Shaping an antibody against the phosphocarrier protein HPr

A histidine, the residue on which HPr carries a phosphoryl group during bacterial sugar uptake, marks the site considered here. The target is phosphocarrier protein HPr from Mycoplasmatota, and the binder is an antibody Fv. Every structure is a computed model, and every verdict on binding is predicted from that model rather than measured.

Target sequence: MKSTVVKIIDPIGIHARPASKIANEASKYKSEITFIIDGRTANAKSLINLMALGAKTNNKIEIQAKGVDEDDAISGIEKVMKEVKLI

Starting design: VH: EVQLVQSGAEVKKPGASVKVSCKASGYNFTDYLMHWVRQAPGQGLEWIGYILPARGQTTYRRKFQGRVTMTADTSTSTVYMELSSLRSEDTAVYYCARLNFPRFDEGKSYWGQGTLVTVSS VL: DVQVTQSPSSLSASVGDRVTITCRSSQSIDEDDLLTTLSWYLHKPGKAPQLLIYEISNRESGVPDRFSGSGSGTDFTLTISSLQPEDFATYYCQQLDPDYSTFGQGTKVEIK

Modelled complex:
Amino acid sequence: MKSTVVKIIDPIGIHARPASKIANEASKYKSEITFIIDGRTANAKSLINLMALGAKTNNKIEIQAKGVDEDDAISGIEKVMKEVKLI
Amino acid sequence: EVQLVQSGAEVKKPGASVKVSCKASGYNFTDYLMHWVRQAPGQGLEWIGYILPARGQTTYRRKFQGRVTMTADTSTSTVYMELSSLRSEDTAVYYCARLNFPRFDEGKSYWGQGTLVTVSS
Amino acid sequence: DVQVTQSPSSLSASVGDRVTITCRSSQSIDEDDLLTTLSWYLHKPGKAPQLLIYEISNRESGVPDRFSGSGSGTDFTLTISSLQPEDFATYYCQQLDPDYSTFGQGTKVEIK
């Protein structure tokens, strides 16, 4: 299992467009990918789960990946989140 | 069995507000978006917006921004759509719907029976 | 706003006819920010809309084989291979995006 912590800088948080980009990227990996904030969890492959997480500006999110491609998953997810300026 | 049951028909005067309810059953209410769509007489379907019941997040079509408010009550599995400053052109059948959202939802859509809102002086 | 345009706006046909309805997106949505797809609905007065085709070409459960969807890019087609009496209705294409949805203006299929 690999994990990292990121900080949300987007003024709206994880709204539908960033969430869909994350979910699309996460779906490329075999690993289970989980976003965690304040004990709440979201499956990163689910648009609805990500939106329901309720992450806002300045929240810190732990991203966990568990599987054969966990290193690539973390790197890919971080890259997408930076590209959409969510982090 | 997924069911969406809406409140009954409404007759309103211009300038008033209307609040339509949609009670969901047969699925995990907080796991799906709920959309609202309307059809005015002789017109096509018009998307109004959606709510995510889990945290009450909403997205409205721009033309309705400022006049529409959607809310959800998770204890009763019910969503509400309120439309204010009613005009005669707001006369329509209003539907709640759980729409298919490809890649992220499984492939079915479910629609309420519709609520006729008539705005007349 | 992104628009989807159907053609024709209406048509007259007989039972057994092959019917083709097209849907065209007004412009490309920014591919970097959006995931989009296209669906087809059937709608009769007094009834809720009925999903026929999702994700361009996938038939919804319980929808007869005479309904098919195809297309790519900005151009999409709904085909009814042999029109039946229950198929006289208005048909809508729907473009679905993460942050919004847009319906075409509708195509009314009437009995000749």

Antibody residues are marked HC for heavy chain or LC for light chain, and unmarked residues belong to HPr. Numbering runs sequentially along each chain. Each variant is built on and compared with the incumbent, the best design so far.

The site is largely helical. At the start, HC Leu33 rests on Ile48, HC Leu52 on Met51 and Ala52, and HC Phe101 and HC Phe104 on Leu47. HC Arg103 hydrogen-bonds to Asn24, while HC Arg55 lies near the similarly charged Arg40. LC Leu35 meets Ser20, and LC Pro98 meets Ala16.

What does LC p.Asp99Tyr do in CDR-L3?

Prediction: The effect is strongly negative. The aspartate only grazes Ala16 and Arg17, and with tyrosine the complex cannot be modelled reliably. A bulky neutral ring may suit the surroundings of Arg17 less well than an acid does.

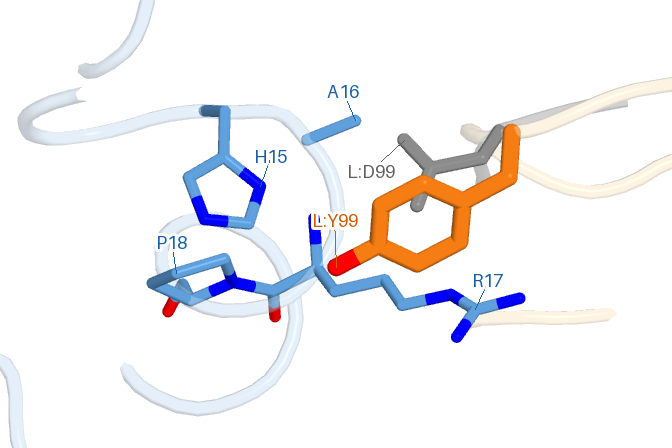
LC p.Asp99Tyr is overlaid on the incumbent's pose near His15, Ala16 and Arg17, with the old side chain gray, the new one orange and target residues blue. Dashes in these pictures mark polar contacts in a single prediction; the text goes by what most predictions agree on, which may be fewer bonds.

How does HC p.Leu52Phe fare in CDR-H2?

Prediction: It underperforms in silico. Leucine lies against Met51 and Ala52, whereas the phenylalanine variant has no dependable placement. Both side chains are hydrophobic, so the ring's size or shape may be the difficulty.

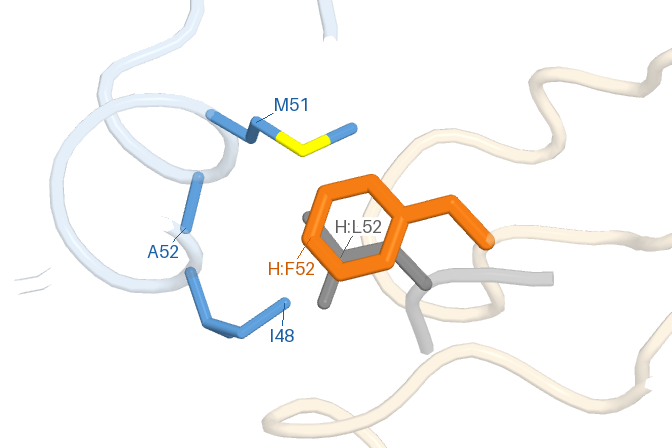
HC p.Leu52Phe is shown with Ile48, Met51 and Ala52.

What follows from HC p.Gln57Tyr/p.Pro102Ala with LC p.Glu60Lys/p.Asp99Tyr?

Prediction: The combination is expected to hurt badly. HC Gln57 and LC Asp99 only brush HPr in the incumbent, and the other two positions make no lasting contact. The variant's binding mode is uncertain. LC Tyr99, already damaging alone, could account for the result, so its companions cannot be judged.

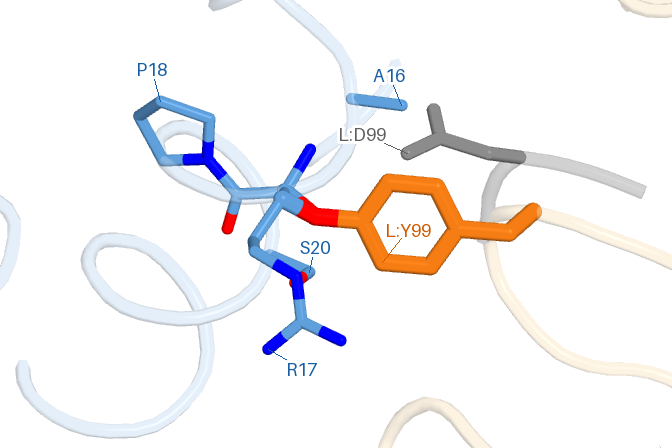
LC p.Asp99Tyr appears beside Ala16, Arg17, Pro18 and Ser20.

What happens with HC p.Leu52Ile?

Prediction: It outperforms in silico and becomes the incumbent. Isoleucine keeps the contacts with Met51 and Ala52. Elsewhere, HC Arg55 trades Ala52 for Arg40, LC Leu34 gains Ser20, and LC Leu35 gains Ala16. Branching closer to the backbone may subtly change how the whole Fv sits.

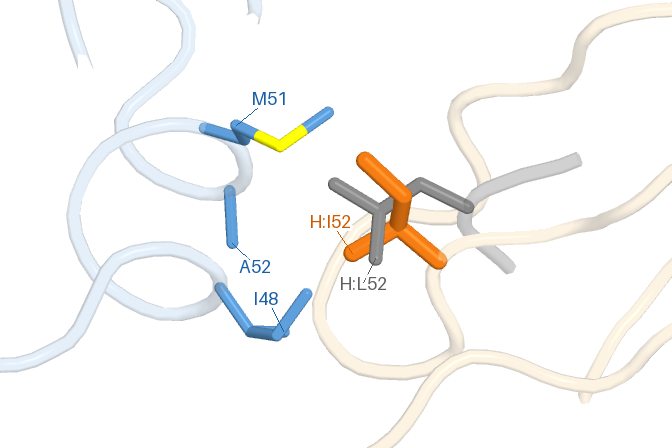
HC p.Leu52Ile is shown with Ile48, Met51 and Ala52.

How does HC p.Arg55Asp/p.Arg103Gln with LC p.Leu35Thr/p.Pro98Glu compare?

Prediction: It underperforms by a wide margin, and no trustworthy complex emerges. In the incumbent, LC Leu35 covers Ala16, Arg17 and Ser20, and LC Pro98 touches Ala16, so more polar replacements may spoil that fit. HC Arg103 has only a glancing contact with Asn24 to lose. An acid at HC 55 looks complementary to Arg40, but any benefit is hidden in this group.

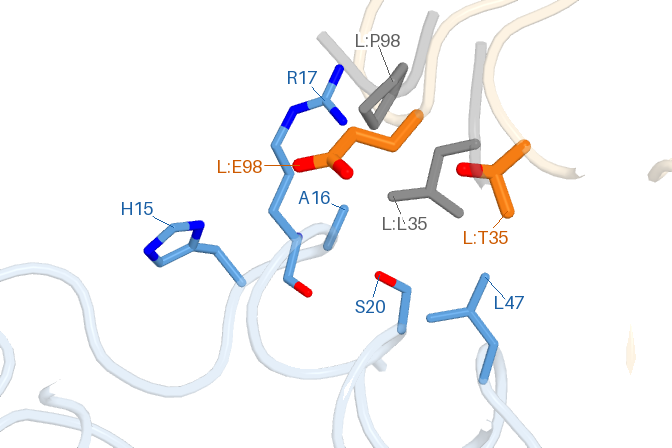
LC p.Leu35Thr/p.Pro98Glu is overlaid on the incumbent's pose near Ala16, Arg17, Ser20 and Leu47.

What is the effect of HC p.Asn100Pro with LC p.Leu34Pro/p.Leu35Phe/p.Pro98Val?

Prediction: It is strongly negative. In CDR-L1, LC Pro34 loosens the leucine's contact with Ser20 and Asn24, LC Phe35 reaches Lys21 instead of Ala16, and LC Asp33 loses its salt bridge to Arg17. LC Val98 adds contact with Arg17. HC 100 stays off the target, although proline there could distort CDR-H3. No single swap can be blamed.

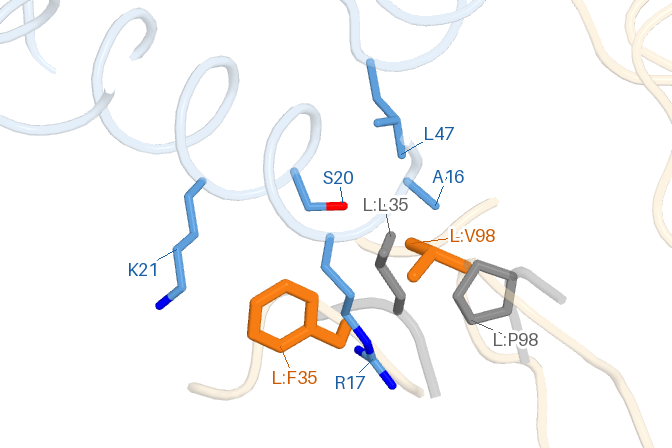
LC p.Leu35Phe/p.Pro98Val appears with Ala16, Arg17, Ser20 and Lys21.

What does LC p.Pro98Met do alone?

Prediction: The swap is expected to hurt. Methionine keeps the Ala16 contact and extends to Met51, so the added reach does not explain the result. A long, flexible side chain may be costly to fit here.

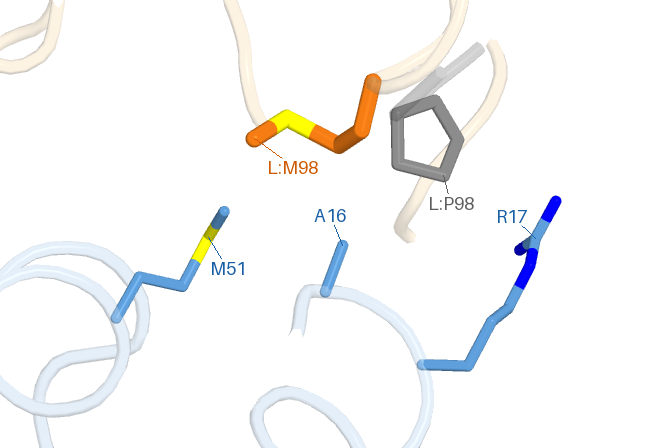
LC p.Pro98Met is shown with Ala16, Arg17 and Met51.

How does HC p.Tyr32Trp/p.Phe101Gln/p.Phe104Leu with LC p.Asp97Ile fare?

Prediction: It underperforms in silico. In CDR-H3, HC Phe101 covers Leu47 and Ile48 and HC Phe104 covers Ala23 and Leu47, but their replacements merely skim this patch. LC Ile97 gives up a salt bridge to Arg17, while HC 32 stays marginal. Lost hydrophobic cover and lost charge pairing could both contribute.

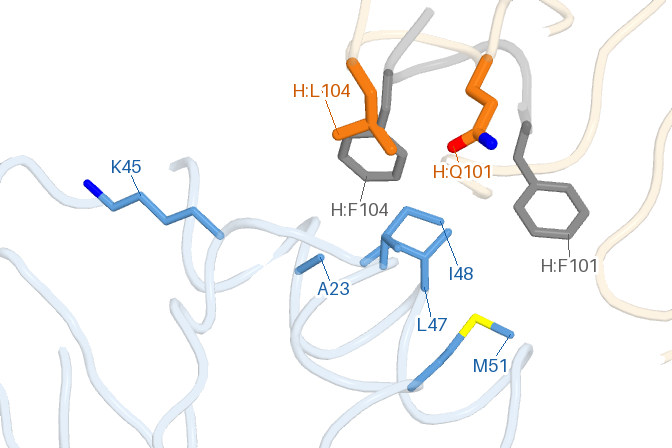
HC p.Phe101Gln/p.Phe104Leu appears beside Ala23, Leu47 and Ile48.

What follows from HC p.Phe104Glu with LC p.Leu34Pro/p.Leu35Tyr/p.Asp99Glu?

Prediction: The effect is positive, and all four swaps carry forward. HC Glu104 hydrogen-bonds to Ser46 and the backbone of Leu47 while leaning on Ile48. A carboxylate suits such a spot, where a helix begins and backbone NH groups tend to be exposed. LC Tyr35 spans Ser20, Ala23, Asn24 and Leu47, taking over the surface that HC Phe104 vacates.

LC Glu99, longer than aspartate, reaches Ala16 and Arg17 and hydrogen-bonds to His15, while LC Pro34 retains Asn24. The chains seem to redistribute their work, though no swap is isolated.

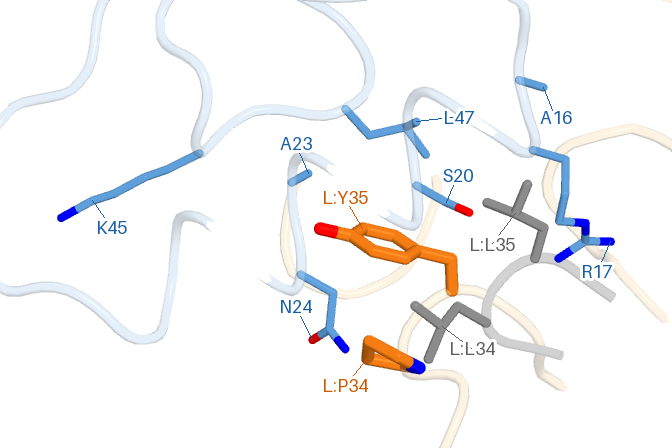
LC p.Leu34Pro/p.Leu35Tyr is shown with Ser20, Ala23, Asn24 and Leu47.

What happens with HC p.Asp31Gly/p.Ile52Leu and LC p.Pro98Val/p.Tyr100Ser?

Prediction: The set is expected to help, and it becomes the incumbent. LC Val98 keeps proline's contacts with Ala16 and Arg17 and adds Ser20 and Leu47. HC Leu52 touches Ile48 as well as Met51 and Ala52, and HC Arg55 no longer presses against Arg40. HC 31 and LC 100 remain peripheral. Closer hydrophobic packing is a plausible cause, but the return of leucine within a group does not show that it beats isoleucine.

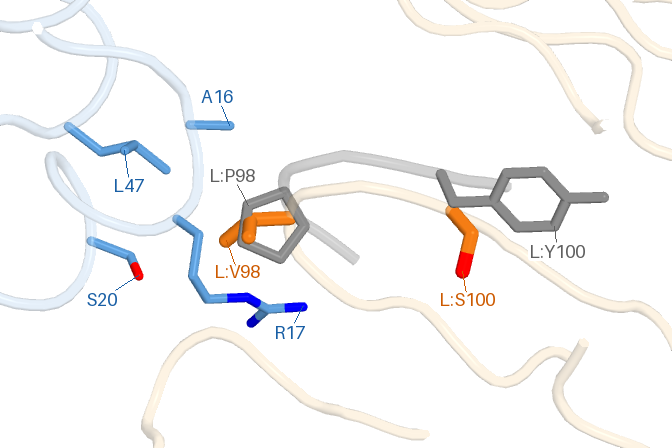
LC p.Pro98Val/p.Tyr100Ser appears with Ala16, Arg17, Ser20 and Leu47.

How does HC p.Leu33Trp/p.Arg103Thr/p.Glu104Ser with LC p.Glu99Gln compare?

Prediction: It underperforms severely, and its position on HPr is unresolved. The swaps replace side chains that anchor polar contacts in the incumbent: HC Arg103 to Ser27, HC Glu104 to Ser46 and Leu47, and LC Glu99, now in a salt bridge, to Arg17. Tryptophan may also crowd Ile48 where HC Leu33 of CDR-H1 fits.

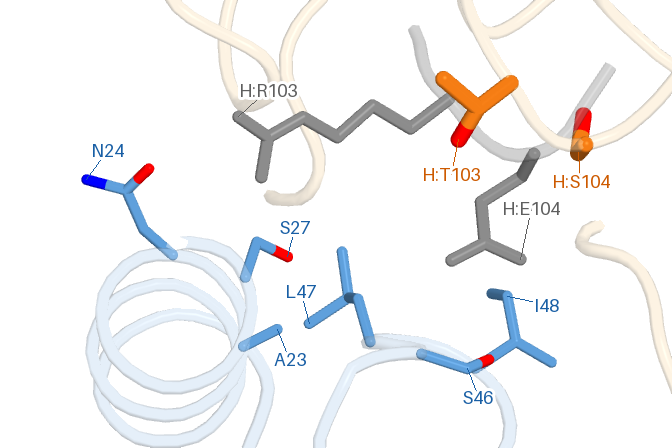
HC p.Arg103Thr/p.Glu104Ser is overlaid on the incumbent's pose near Ser27, Ser46, Leu47 and Ile48.

What is the effect of HC p.Leu33Trp/p.Gln57Asn with LC p.Pro34Arg/p.Tyr35Ala?

Prediction: It is strongly negative. With no reliable model, only the old contacts offer clues. Alanine is probably too small to replace LC Tyr35 over Ser20, Ala23 and Leu47, and asparagine may fall short of the Met51 backbone that HC Gln57 hydrogen-bonds to. The contacts of HC Leu33 with Ile48 and LC Pro34 with Asn24 are also at risk.

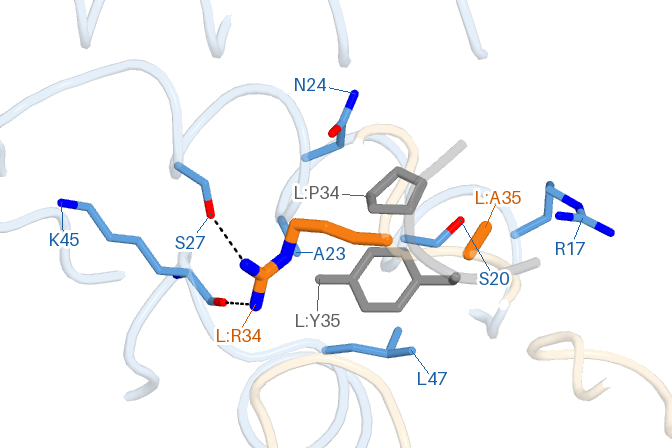
LC p.Pro34Arg/p.Tyr35Ala is shown with Ser20, Ala23, Asn24 and Leu47.

What follows from HC p.Tyr50Trp with LC p.Asp33Trp/p.Tyr35Asn/p.Val98Leu?

Prediction: These swaps are expected to hurt greatly. LC Asn35 hydrogen-bonds to Ser20 but leaves Ala23 and Leu47, and LC Leu98 keeps only Leu47. Neither tryptophan engages HPr steadily, so the LC Asp33 salt bridge to Arg17 and the faint contacts of HC Tyr50 disappear. Reduced packing against the helices is one likely cost.

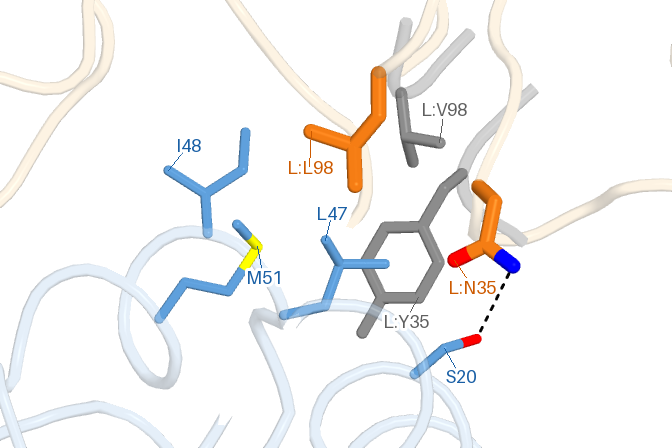
LC p.Tyr35Asn/p.Val98Leu appears near Ser20, Leu47, Ile48 and Met51, with the incumbent overlaid on the variant's pose.

What does LC p.Asp33Trp do alone?

Prediction: The effect is about neutral, and the incumbent stays. The salt bridge to Arg17 gives way to a backbone hydrogen bond with Asn24, while HC Glu104 slips off Ile48 and LC Pro34 off Asn24. This particular bridge appears dispensable, which suggests that the previous variant's decline involves its other swaps.

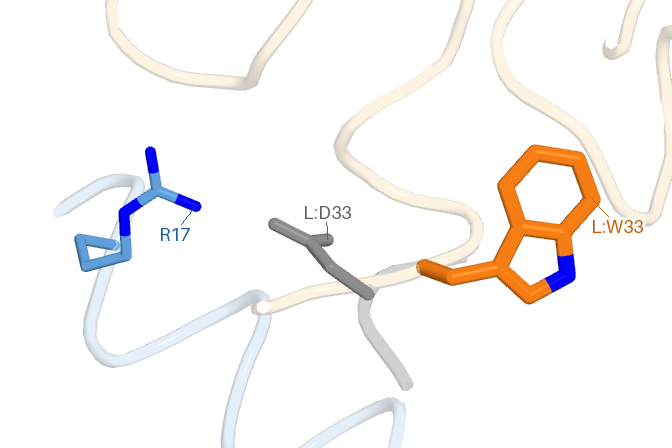
LC p.Asp33Trp is shown with Arg17.

How does LC p.Val98Ile fare?

Prediction: It underperforms in silico. Isoleucine holds Ala16 and Leu47 and gains Met51, but loses Arg17 and Ser20. Even one extra carbon seems enough to shift this side chain away from valine's fit between the helices.

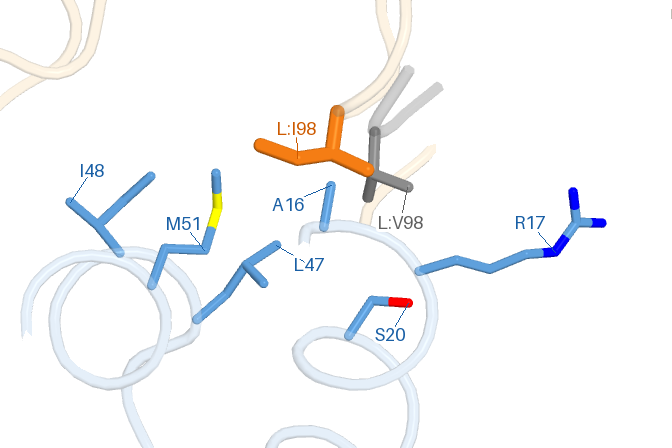
LC p.Val98Ile appears with Ala16, Arg17, Ser20, Leu47 and Met51.

What happens with LC p.Asp32Glu/p.Tyr35Phe/p.Glu60Ala/p.Val98Pro?

Prediction: The effect is negative. LC Phe35 covers the same residues as tyrosine, but LC Pro98 lacks valine's contact with Arg17, and HC Glu104 loses its bond to the Leu47 backbone. LC 32 remains marginal and LC 60 makes no lasting contact. The losses may explain the decline, but the value of the tyrosine hydroxyl is unsettled.

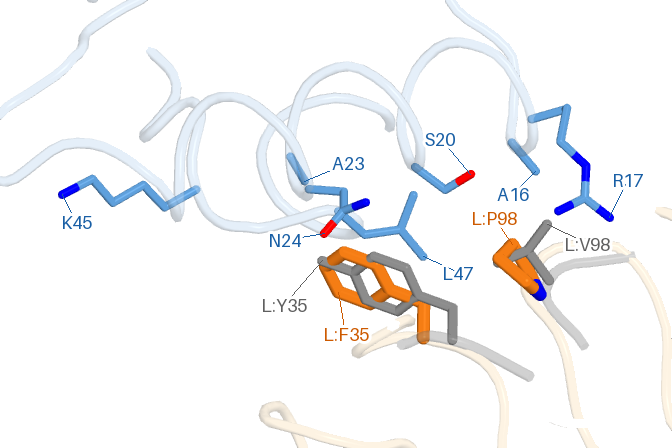
LC p.Tyr35Phe/p.Val98Pro is shown with Ala16, Arg17, Ser20, Ala23 and Leu47.

How does HC p.Gln57Thr/p.Asn100Tyr/p.Arg103Pro with LC p.Thr36Tyr compare?

Prediction: The group is expected to hurt. HC Thr57 loses the hydrogen bond to the Met51 backbone, and HC Pro103 loses the one to Ser27, only grazing Lys45. Neither new tyrosine finds a steady partner, and LC Val98 leaves Leu47. Long polar side chains at HC 57 and HC 103 probably contribute through their reach.

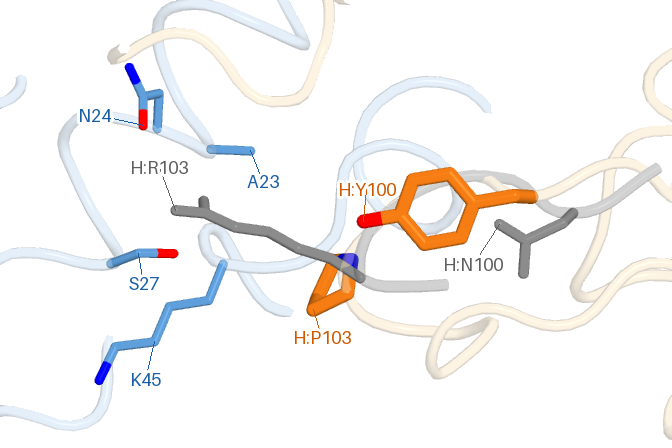
HC p.Asn100Tyr/p.Arg103Pro appears with Ala23, Asn24, Ser27 and Lys45.

The best design overall carries HC p.Asp31Gly/p.Phe104Glu and LC p.Leu34Pro/p.Leu35Tyr/p.Pro98Val/p.Asp99Glu/p.Tyr100Ser, with HC 52 back at leucine. It far outperforms the start in silico, and its interface is modelled with confidence.

Final design: VH: EVQLVQSGAEVKKPGASVKVSCKASGYNFTGYLMHWVRQAPGQGLEWIGYILPARGQTTYRRKFQGRVTMTADTSTSTVYMELSSLRSEDTAVYYCARLNFPREDEGKSYWGQGTLVTVSS VL: DVQVTQSPSSLSASVGDRVTITCRSSQSIDEDDPYTTLSWYLHKPGKAPQLLIYEISNRESGVPDRFSGSGSGTDFTLTISSLQPEDFATYYCQQLDVESSTFGQGTKVEIK

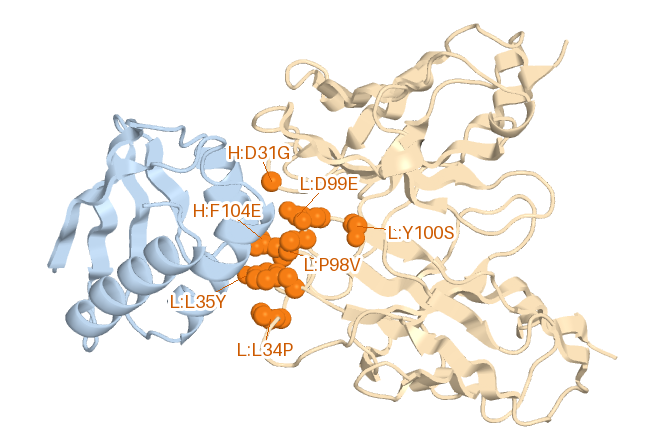
The final complex shows HPr in pale blue and the antibody in pale orange, with side chains that differ from the start as orange spheres.

The predictions favor well-fitted hydrophobic cover over Leu47, Ile48, Met51 and Ala52. Aliphatic residues at HC 33 and HC 52 and phenylalanine at HC 101 supply much of it. Tyrosine at LC 35 and compact valine at LC 98 link Leu47 to the helix bearing Ala16, Ser20 and Ala23.

Around that core, they favor glutamate at HC 104 for Ser46 and the Leu47 backbone, acids at LC 97 and LC 99 for Arg17, and long hydrogen-bonding side chains at HC 57 and HC 103. Most of these preferences come from grouped swaps and may depend on their neighbours: LC Pro34 and LC Val98 occur in both winning and losing groups. LC 33 tolerates tryptophan in place of its acid.

The clearest things to avoid, each predicted to hurt as a single swap, are tyrosine at LC 99, phenylalanine at HC 52, and methionine or isoleucine at LC 98. Small replacements for LC Tyr35 also look unfavorable, though they appear only in combinations.